Client: The target is the CipC-like antibiotic response protein from leotiomyceta.

Target sequence: MGFWDKNEDKYQQVYENDNFEENKSSFGHELIAGGAAFAGFKAFEDHQRKEGKPVSHQFAKELLAGFAGAEVDKLAETKGEDWFDREKAQHEAKKQAEHMYDEHYVNGQGANQYDPNQYGRPEHFDRRGW

Starting antibody Fv: VH: EVKLLESGGGLVKPGGSLKLSCTASGITLGGARTSWVRQIPEKRLEWVASITGVGFPTYPDSVAGRFTISRDNVRNILYLQMSSLRSEDTALYYCARGVSLRYWGQGTLVTVSS VL: DIVMTQAAFSNPVTLGTSASISCRSTKSVDLFFLSGLLYWYLQKPGQSPQLLIYQTSNRASGVPNRFSSSGSGTDFTLRISRVEAEDVGVYYCAQEDLLIYTFGGGTKLEIK

Backbone model:
């Protein structure tokens, strides 16, 4: 199971959890980070595909890390105060999102840069109706 | 007690520059989204910059390229560097902490006038 | 671009009765993705805005339970039961989406 499938599963456990209140105390920063990386990647794609411009992998990954970190921030605030280790989750979410980027664009597409006109977004979002 | 205190406002001519500061006590700014929001008296609030907990900055088109947000996590200070100022940038500038904009300062007034 | 719409004034209310303030957005809230989340703020005369409701329906710490938010999709209502004199001010809705904040124009609560 690659980074995309693993982090989609974590997104499902965190964001789509019917028993969220009962299970929140068992959520570690790695579970939070994987879910946030998946959700943050979606936000990154929405943002960048509106722009339509090619950018370097380095620039794309910096933006992606920003969006993944922003998802951690939103999750931390769902209870009014932080309920998980925000700094560890932010660090891990950045790493997971960068792994997902490499898996899809660098390794899977052989891309030399992020180019929304040449490369389709990850199919995982289409399968969710996103 | 959480306190955010803005400073650095003042009178500046069009085309000029100004650097605003927001000093936080009782709460850390590092690791959280922090933002600048401005308000023309009796008018709506307008978001003008944010920096995420990991340091990623965002801006609306109205200020992009003219304003730069930054945060010194060691000193616990948020900054807004403003350049190429216009009369429409005249406003009370608030700093705020959190995605929810939970904590606000009292604002610092920027007046851009010839 | 997101547009958020509020009426400039509420219907005047008598102290101790209920008030409702409406907010409409062109971007739908999605709680499963945490996108387009709605926030409510009160700005009392001469003060900074203060958070009332975060992430669409949650009361901020210290906010009395007579404040509540309802609605979904693009249409939202802030309800204030048993309005008190200290509730006077301007109420703003705001939406956060893709790291962008958009504020409504504000609704002034008037008391008879």
């Amino acid at each position: 199971m690659g980074f995309w499938d693993k982090n989609e599963d974590k997104y499902q456990q965190v964001y789509e959890n019917d028993n969220f209140e009962e299970n929140k105390s068992s959520f570690g920063h790695e579970l939070i980070a994987g879910g946030a990386a998946f959700a943050g990647f979606k936000a990154f794609e929405d943002h960048q595909r509106k722009e339509g411009k090619p950018v370097s992998h380095q620039f794309a990954k910096e933006l992606l890390a920003g969006f993944a970190g922003a998802e951690v921030d939103k999750l931390a605030e769902t209870k009014g105060e932080d309920w998980f280790d925000r700094e560890k989750a932010q660090h891990e979410a950045k790493k997971q999102a960068e792994h997902m980027y490499d898996e899809h664009y660098v390794n899977g597409q052989g891309a030399n840069q992020y180019d929304p006109n040449q490369y389709g977004r990850p199919e995982h979002f289409d399968r969710r109706g996103w | 007690e959480v306190k955010l205190l803005e400073s650095g406002g003042g009178l500046v001519k069009p085309g000029g520059s100004l650097k605003l500061s927001c000093t936080a006590s009782g709460i850390t700014l590092g690791g959280a989204r922090t933002s600048w929001v401005r308000q023309i008296p009796e008018k709506r609030l307008e978001w003008v910059a944010s920096i995420t907990g990991v340091g990623f900055p965002t801006y609306p088109d109205s200020v992009a390229g003219r304003f730069t947000i930054s945060r010194d996590n060691v000193r616990n200070i948020l900054y807004l560097q403003m350049s190429s100022l216009r009369s429409e940038d005249t406003a009370l500038y608030y700093c705020a902490r959190g995605v929810s904009l939970r904590y606000w300062g009292q604002g610092t007034l920027v007046t851009v006038s010839s | 671009d997101i547009v958020m719409t509020q009426a400039a004034f509420s219907n005047p209310v008598t102290l101790g009765t209920s008030a409702s303030i409406s907010c409409r957005s062109t971007k739908s809230v999605d709680l499963f993705f945490l996108s387009g989340l709605l926030y409510w703020y009160l700005q009392k005369p001469g003060q900074s805005p203060q958070l009332l409701i975060y992430q669409t329906s949650n009361r901020a710490s210290g906010v009395p339970n007579r404040f509540s938010s309802s609605g979904s999709g693009t249409d939202f209502t802030l309800r204030i039961s048993r309005v008190e004199a200290e509730d006077v001010g301007v109420y703003y809705c705001a939406q956060e989406d893709l790291l962008i904040y958009t504020f409504g124009g504000g609704t002034k609560l008037e008391i008879k």

Consultant: All the structures and binding outcomes here come from computational prediction, and none has been measured in an experiment.

Client: Numbering sequentially along each chain, what does heavy-chain Gly53Asp do?

Consultant: It is predicted to weaken binding. The glycine in CDR-H2 only grazes the target's Asp73 and Gln90. Aspartate forms a hydrogen bond to Gln90, but heavy-chain Gly31 and Val54 lose their own contacts with that residue, and light-chain Phe33 leaves the target's Lys42. The new bond seems to cost more than it brings, so the starting design remains the current lead.

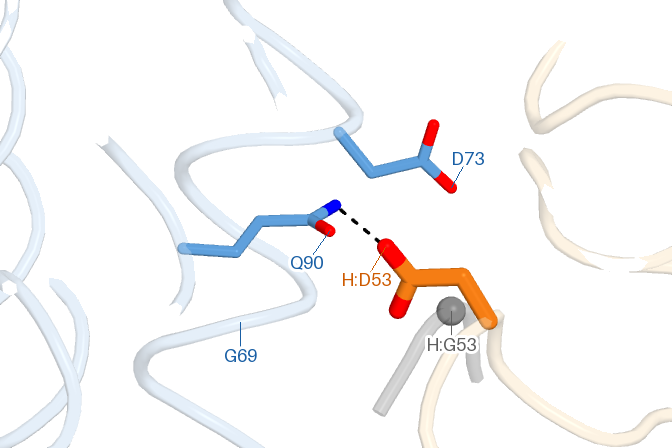
Heavy-chain Gly53Asp beside target Gly69, Asp73 and Gln90, with the old side chain in gray, the new one in orange and target residues in blue. The close-ups each come from a single predicted structure, whose polar contacts are dashed; some don't hold up in repeat predictions, and the text doesn't count them.

Client: What about heavy-chain Arg102Gly?

Consultant: That edit is predicted to be harmless, with no real gain. Neither residue makes a lasting contact with the target from this CDR-H3 position, which probably explains why such a large side chain can go. Heavy-chain Phe56 picks up the target's Glu62 and light-chain Phe33 its Tyr11, but the current lead stays.

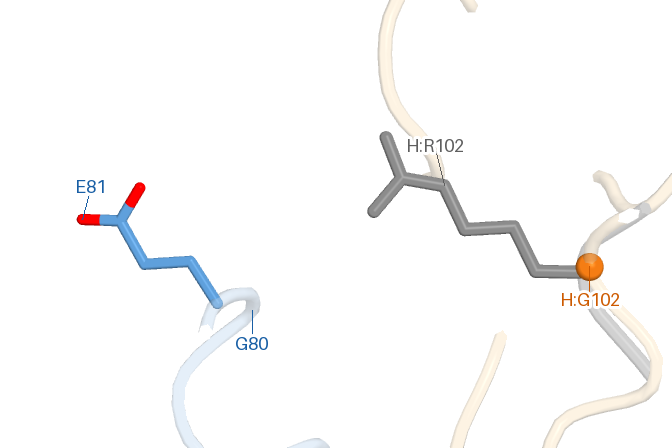
Heavy-chain Arg102Gly with target Gly80 and Glu81.

Client: And light-chain Leu34Arg, in CDR-L1?

Consultant: It is predicted to be tolerated, though it is not adopted. Leucine rests against the target's Tyr15, Lys74 and Leu75, with a backbone hydrogen bond to Lys74, while arginine merely brushes Asp18. Light-chain Phe33 and Leu37 take over the contacts with Tyr15 and Lys74. That may compensate, even though the loop also loses its hold on the target's Tyr11 and Trp130.

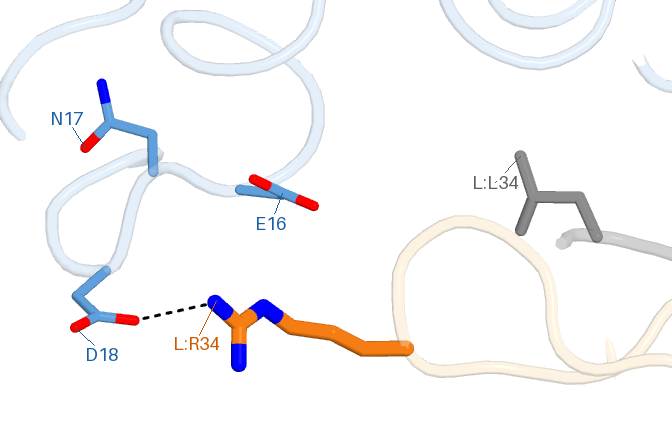
Light-chain Leu34Arg with target Glu16, Asn17 and Asp18, the old binder overlaid on the new pose.

Client: How does light-chain Leu99Ser fare?

Consultant: The predicted effect is strongly negative. This CDR-L3 leucine lies against the target's Phe67, a natural pairing of hydrophobic side chains. With serine, the model cannot place the antibody reliably, so the new contacts are unknown. A small polar group probably cannot cover that aromatic ring, and leucine is kept.

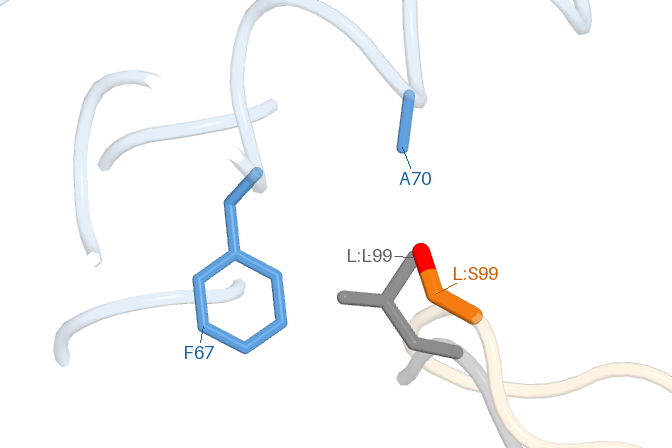
Light-chain Leu99Ser with target Phe67 and Ala70.

Client: What happens with heavy-chain Gly31Leu?

Consultant: Predicted binding is about the same. The CDR-H1 glycine hydrogen-bonds through its backbone to the target's Arg86 and Gln90. Leucine keeps the Arg86 bond, drops the other and adds no packing, while light-chain Phe33 slips off the target's Ala39. This position appears to work through its backbone, and the starting design is still the current lead.

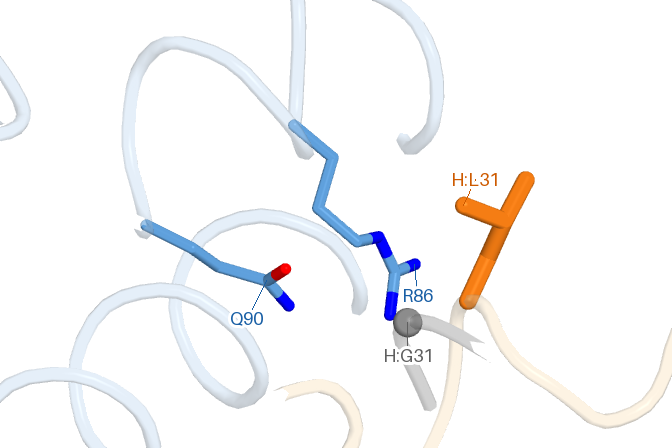
Heavy-chain Gly31Leu with target Arg86 and Gln90.

Client: Does heavy-chain Gly98Asp make a difference?

Consultant: It is predicted to strengthen binding, and this design becomes the current lead. Glycine in CDR-H3 hardly reaches the target's Glu77. Aspartate packs against it and forms a salt bridge with the target's Arg86, an attraction that plausibly outweighs having two negative charges close together. Elsewhere, light-chain Leu98 gains the target's His47, and light-chain Phe33 loses Ala39.

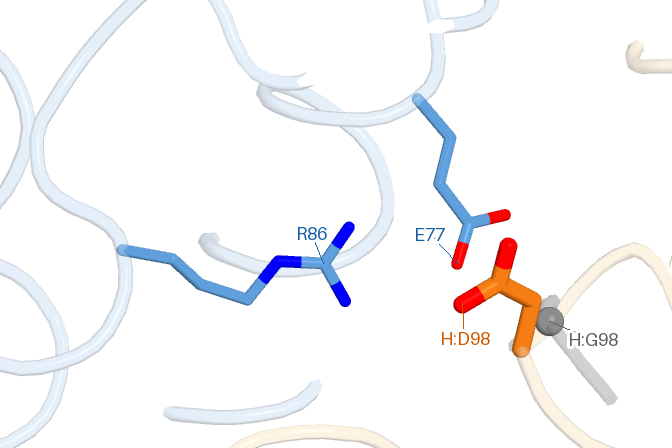
Heavy-chain Gly98Asp with target Glu77 and Arg86.

Client: With that in place, what about heavy-chain Val54Lys?

Consultant: It is expected to hurt. In the current lead, this CDR-H2 valine contacts the target's Ala65 and Gln90, and lysine retains only Gln90. The salt bridge from heavy-chain Asp98 disappears, and light-chain Leu98 comes away from the target's His47 and Phe67, although light-chain Leu99 gains Ala70. A positive charge may be unwelcome in this part of the target, so valine stays.

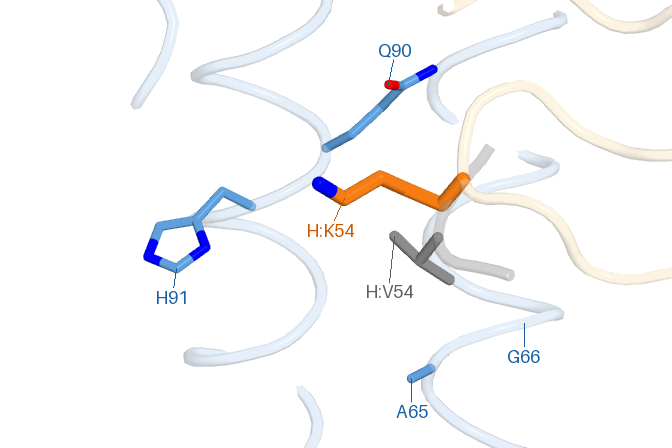
Heavy-chain Val54Lys with target Ala65, Gly66, Gln90 and His91.

Client: Suppose the next design has heavy-chain Asp98Met?

Consultant: That is predicted to be damaging. Methionine still lies against the target's Glu77 and removes the like-charge pairing, but it cannot form a salt bridge with Arg86. Light-chain Tyr54 also loses the target's Thr78, and light-chain Leu98 loses His47. The comparison suggests that aspartate contributes through its charge as well as by filling space, and it is retained.

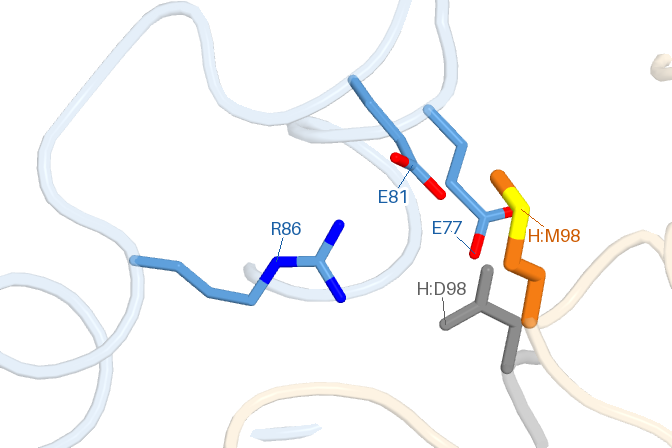
Heavy-chain Asp98Met with target Glu77, Glu81 and Arg86.

Client: What comes of heavy-chain Ser100Tyr?

Consultant: The edit is predicted to be harmful and is dropped. This CDR-H3 serine hydrogen-bonds to the target's Glu77 through both backbone and side chain. Tyrosine only packs against Glu77 and bonds instead to the backbone of the target's Lys74. Light-chain Gln55 loses its own bond to that backbone, and the heavy-chain Asp98 salt bridge goes too. A short hydroxyl-bearing side chain seems a better match for the glutamate.

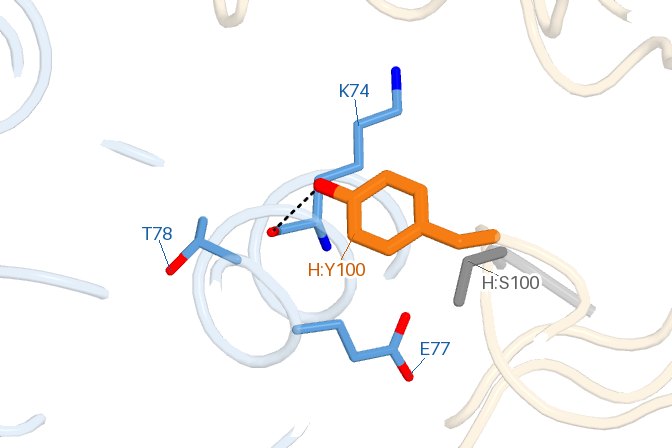
Heavy-chain Ser100Tyr with target Lys74, Glu77 and Thr78.

Client: And light-chain Phe32Ile?

Consultant: The predicted effect is neutral, so the current lead is unchanged. Here both phenylalanine and isoleucine only skim the target's Tyr11 and Tyr15, and no other contact shifts. The aromatic ring apparently adds little at this edge of CDR-L1.

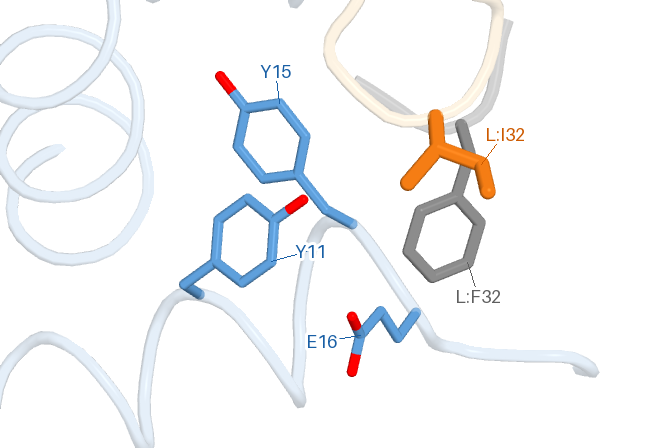
Light-chain Phe32Ile with target Tyr11, Tyr15 and Glu16.

Client: How about heavy-chain Gly53Glu?

Consultant: It is predicted to weaken binding. Where glycine makes only glancing contact, glutamate packs against the target's Gln90 but brings its negative charge close to Asp73. Heavy-chain Asp98 loses its salt bridge, and heavy-chain Val99 stops packing against the target's Glu77. Added bulk and repulsion could both be responsible, and glycine stays.

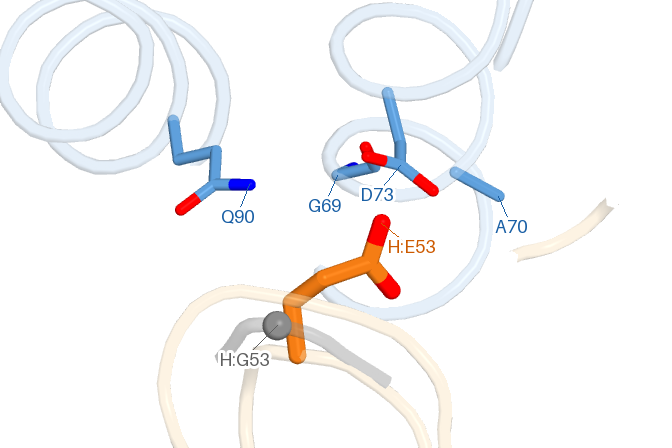
Heavy-chain Gly53Glu with target Gly69, Ala70, Asp73 and Gln90.

Client: What does heavy-chain Val54Leu do?

Consultant: It is predicted to be advantageous and joins heavy-chain Asp98 in the current lead. Valine touches the target's Ala65 and Gln90, whereas leucine gives up Ala65 and spreads across Gln90, His91 and Lys94. Light-chain Leu98 loses the target's His47. Since lysine fares poorly here, length alone is unlikely to be the reason. An uncharged, branched side chain with more reach seems to suit this helix surface.

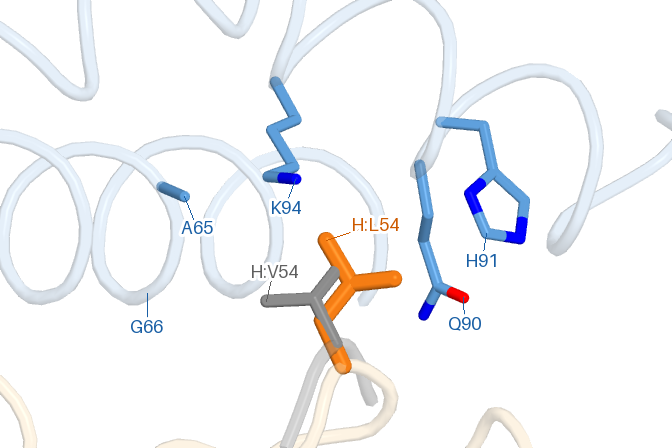
Heavy-chain Val54Leu with target Ala65, Gly66, Gln90, His91 and Lys94.

Client: And heavy-chain Gly53Asp, now next to that leucine?

Consultant: It is expected to hurt badly, and it is not kept. Unlike glycine, aspartate hydrogen-bonds to and packs against the target's Gln90, but it sits near the like charge of Asp73. Heavy-chain Leu54 loses Gln90, heavy-chain Phe56 loses the target's Gly66, and light-chain Phe32 its Glu16. Each acidic replacement at this position costs contacts elsewhere, which suggests that the loop seats better with glycine.

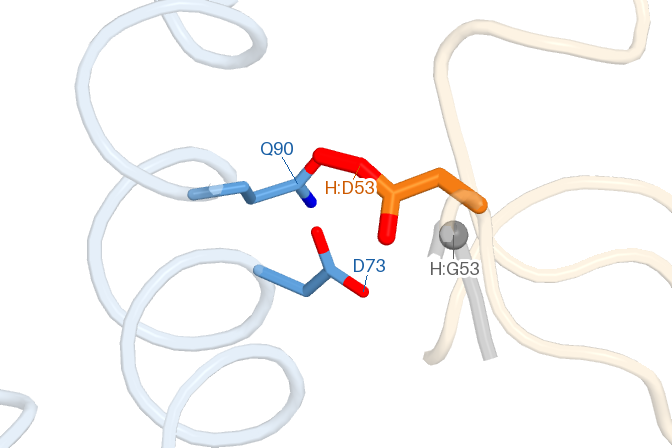
Heavy-chain Gly53Asp with target Asp73 and Gln90.

Client: What is the prediction for light-chain Phe33Met?

Consultant: It is predicted to be helpful, and the current lead takes it on. Phenylalanine packs against the target's Ala39, Lys42 and Trp130. Methionine keeps Lys42 and Trp130 but not Ala39, and light-chain Phe32 loses a backbone hydrogen bond to the target's Tyr11. These contacts do not explain the gain, although a flexible hydrophobic side chain might fit more comfortably than a rigid ring.

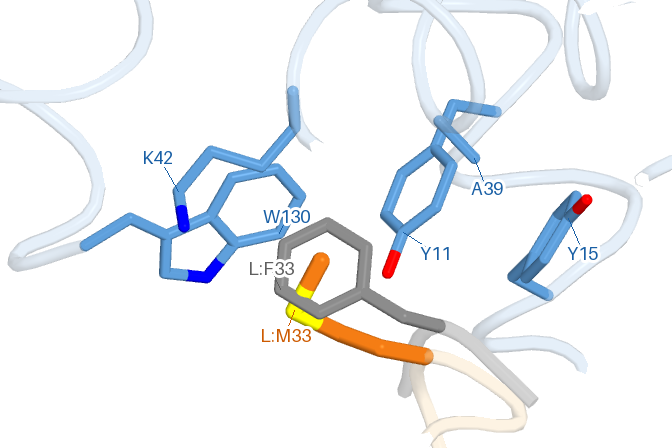
Light-chain Phe33Met with target Tyr11, Tyr15, Ala39, Lys42 and Trp130.

Client: How does light-chain Leu98Pro turn out?

Consultant: The predicted effect is negative, so leucine remains. Both residues contact the target's Ala43 and Phe67. Light-chain Glu96 even gains a salt bridge with the target's Lys74, and light-chain Phe32 recovers its bond to Tyr11, while heavy-chain Gly53 loses a backbone hydrogen bond to the target's Asp73. The contacts give no clear cause, but proline may constrain CDR-L3 unfavorably.

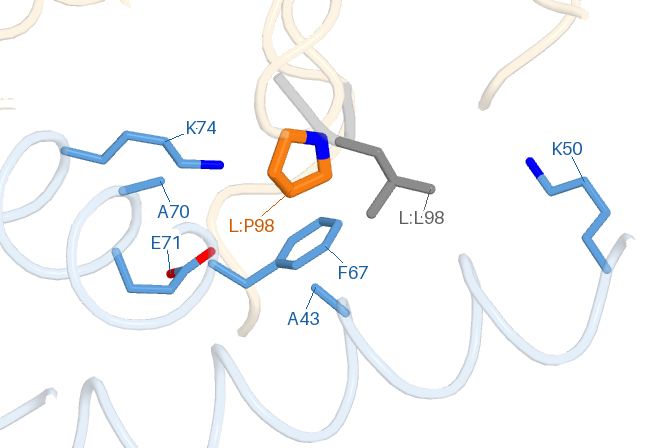
Light-chain Leu98Pro with target Ala43, Lys50, Phe67, Ala70, Glu71 and Lys74.

Client: What about heavy-chain Thr52Asn?

Consultant: It is predicted to be tolerated without benefit, and it is not carried forward. Threonine lightly touches the target's Ala70 and Asp73, and asparagine is just as loosely engaged with Ala65, Gly66, Gly69 and Asp73. Changes elsewhere seem to cancel out. For example, heavy-chain Asp98 regains the salt bridge to the target's Arg86, absent in the current lead, while heavy-chain Gly31 and Gly53 lose backbone bonds to Arg86 and Asp73, respectively.

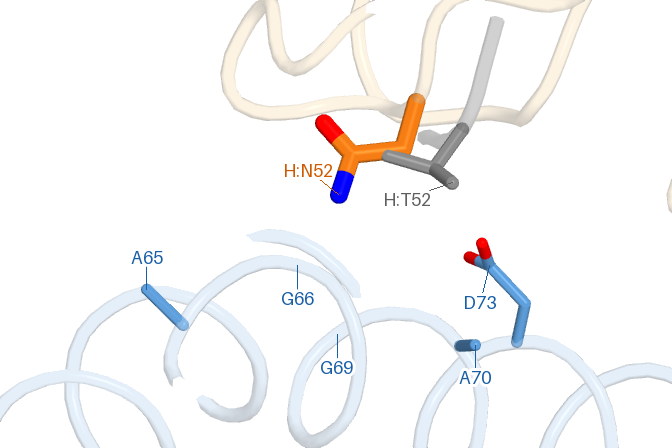
Heavy-chain Thr52Asn with target Ala65, Gly66, Gly69, Ala70 and Asp73.

Client: Which design comes out best overall?

Consultant: The one combining heavy-chain Gly98Asp and Val54Leu with light-chain Phe33Met. It is predicted to bind far better than the starting design, and its interface is modelled with confidence.

Final sequence: VH: EVKLLESGGGLVKPGGSLKLSCTASGITLGGARTSWVRQIPEKRLEWVASITGLGFPTYPDSVAGRFTISRDNVRNILYLQMSSLRSEDTALYYCARDVSLRYWGQGTLVTVSS VL: DIVMTQAAFSNPVTLGTSASISCRSTKSVDLFMLSGLLYWYLQKPGQSPQLLIYQTSNRASGVPNRFSSSGSGTDFTLRISRVEAEDVGVYYCAQEDLLIYTFGGGTKLEIK

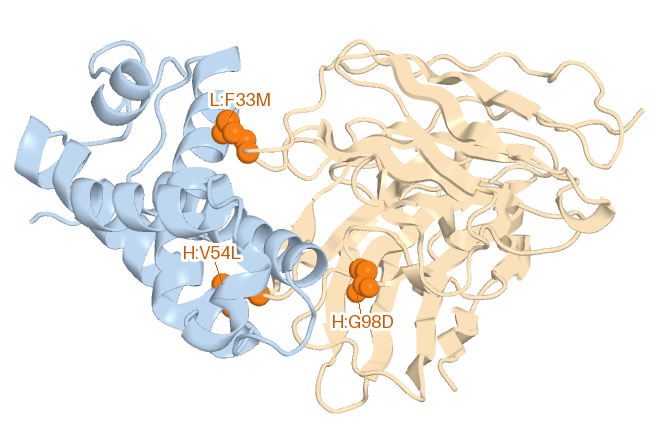
The whole final complex, with the target in pale blue, the binder in pale orange and the side chains that differ from the start as orange spheres.

Client: So what does this target want from a binder?

Consultant: The predictions favor hydrophobic contacts across its helices, combined with well-placed polar groups. Light-chain Leu98 and Leu99 cover the target's Phe67, and light-chain Met33 meets its Lys42 and Trp130. Heavy-chain Leu54 lies against the target's Gln90 and His91, and heavy-chain Phe56 against its Leu63 and Gly66.

Around the target's Glu77, they favor a small hydrogen-bonding serine at heavy-chain 100, beside the packing of Val99. They also prefer aspartate at heavy-chain 98, although its salt bridge to the target's Arg86 comes and goes and is missing from the final model. The target's Asp73 takes a salt bridge from heavy-chain Arg33 and a backbone hydrogen bond from heavy-chain Gly53.

Heavy-chain 31, 52 and 102 and light-chain 32 and 34 accept the replacements tried, with no predicted gain. The predictions argue against lysine at heavy-chain 54, methionine in place of heavy-chain Asp98, tyrosine at heavy-chain 100 and proline at light-chain 98. Above all, they disfavor an acidic residue at heavy-chain 53 and a small polar one like serine at light-chain 99.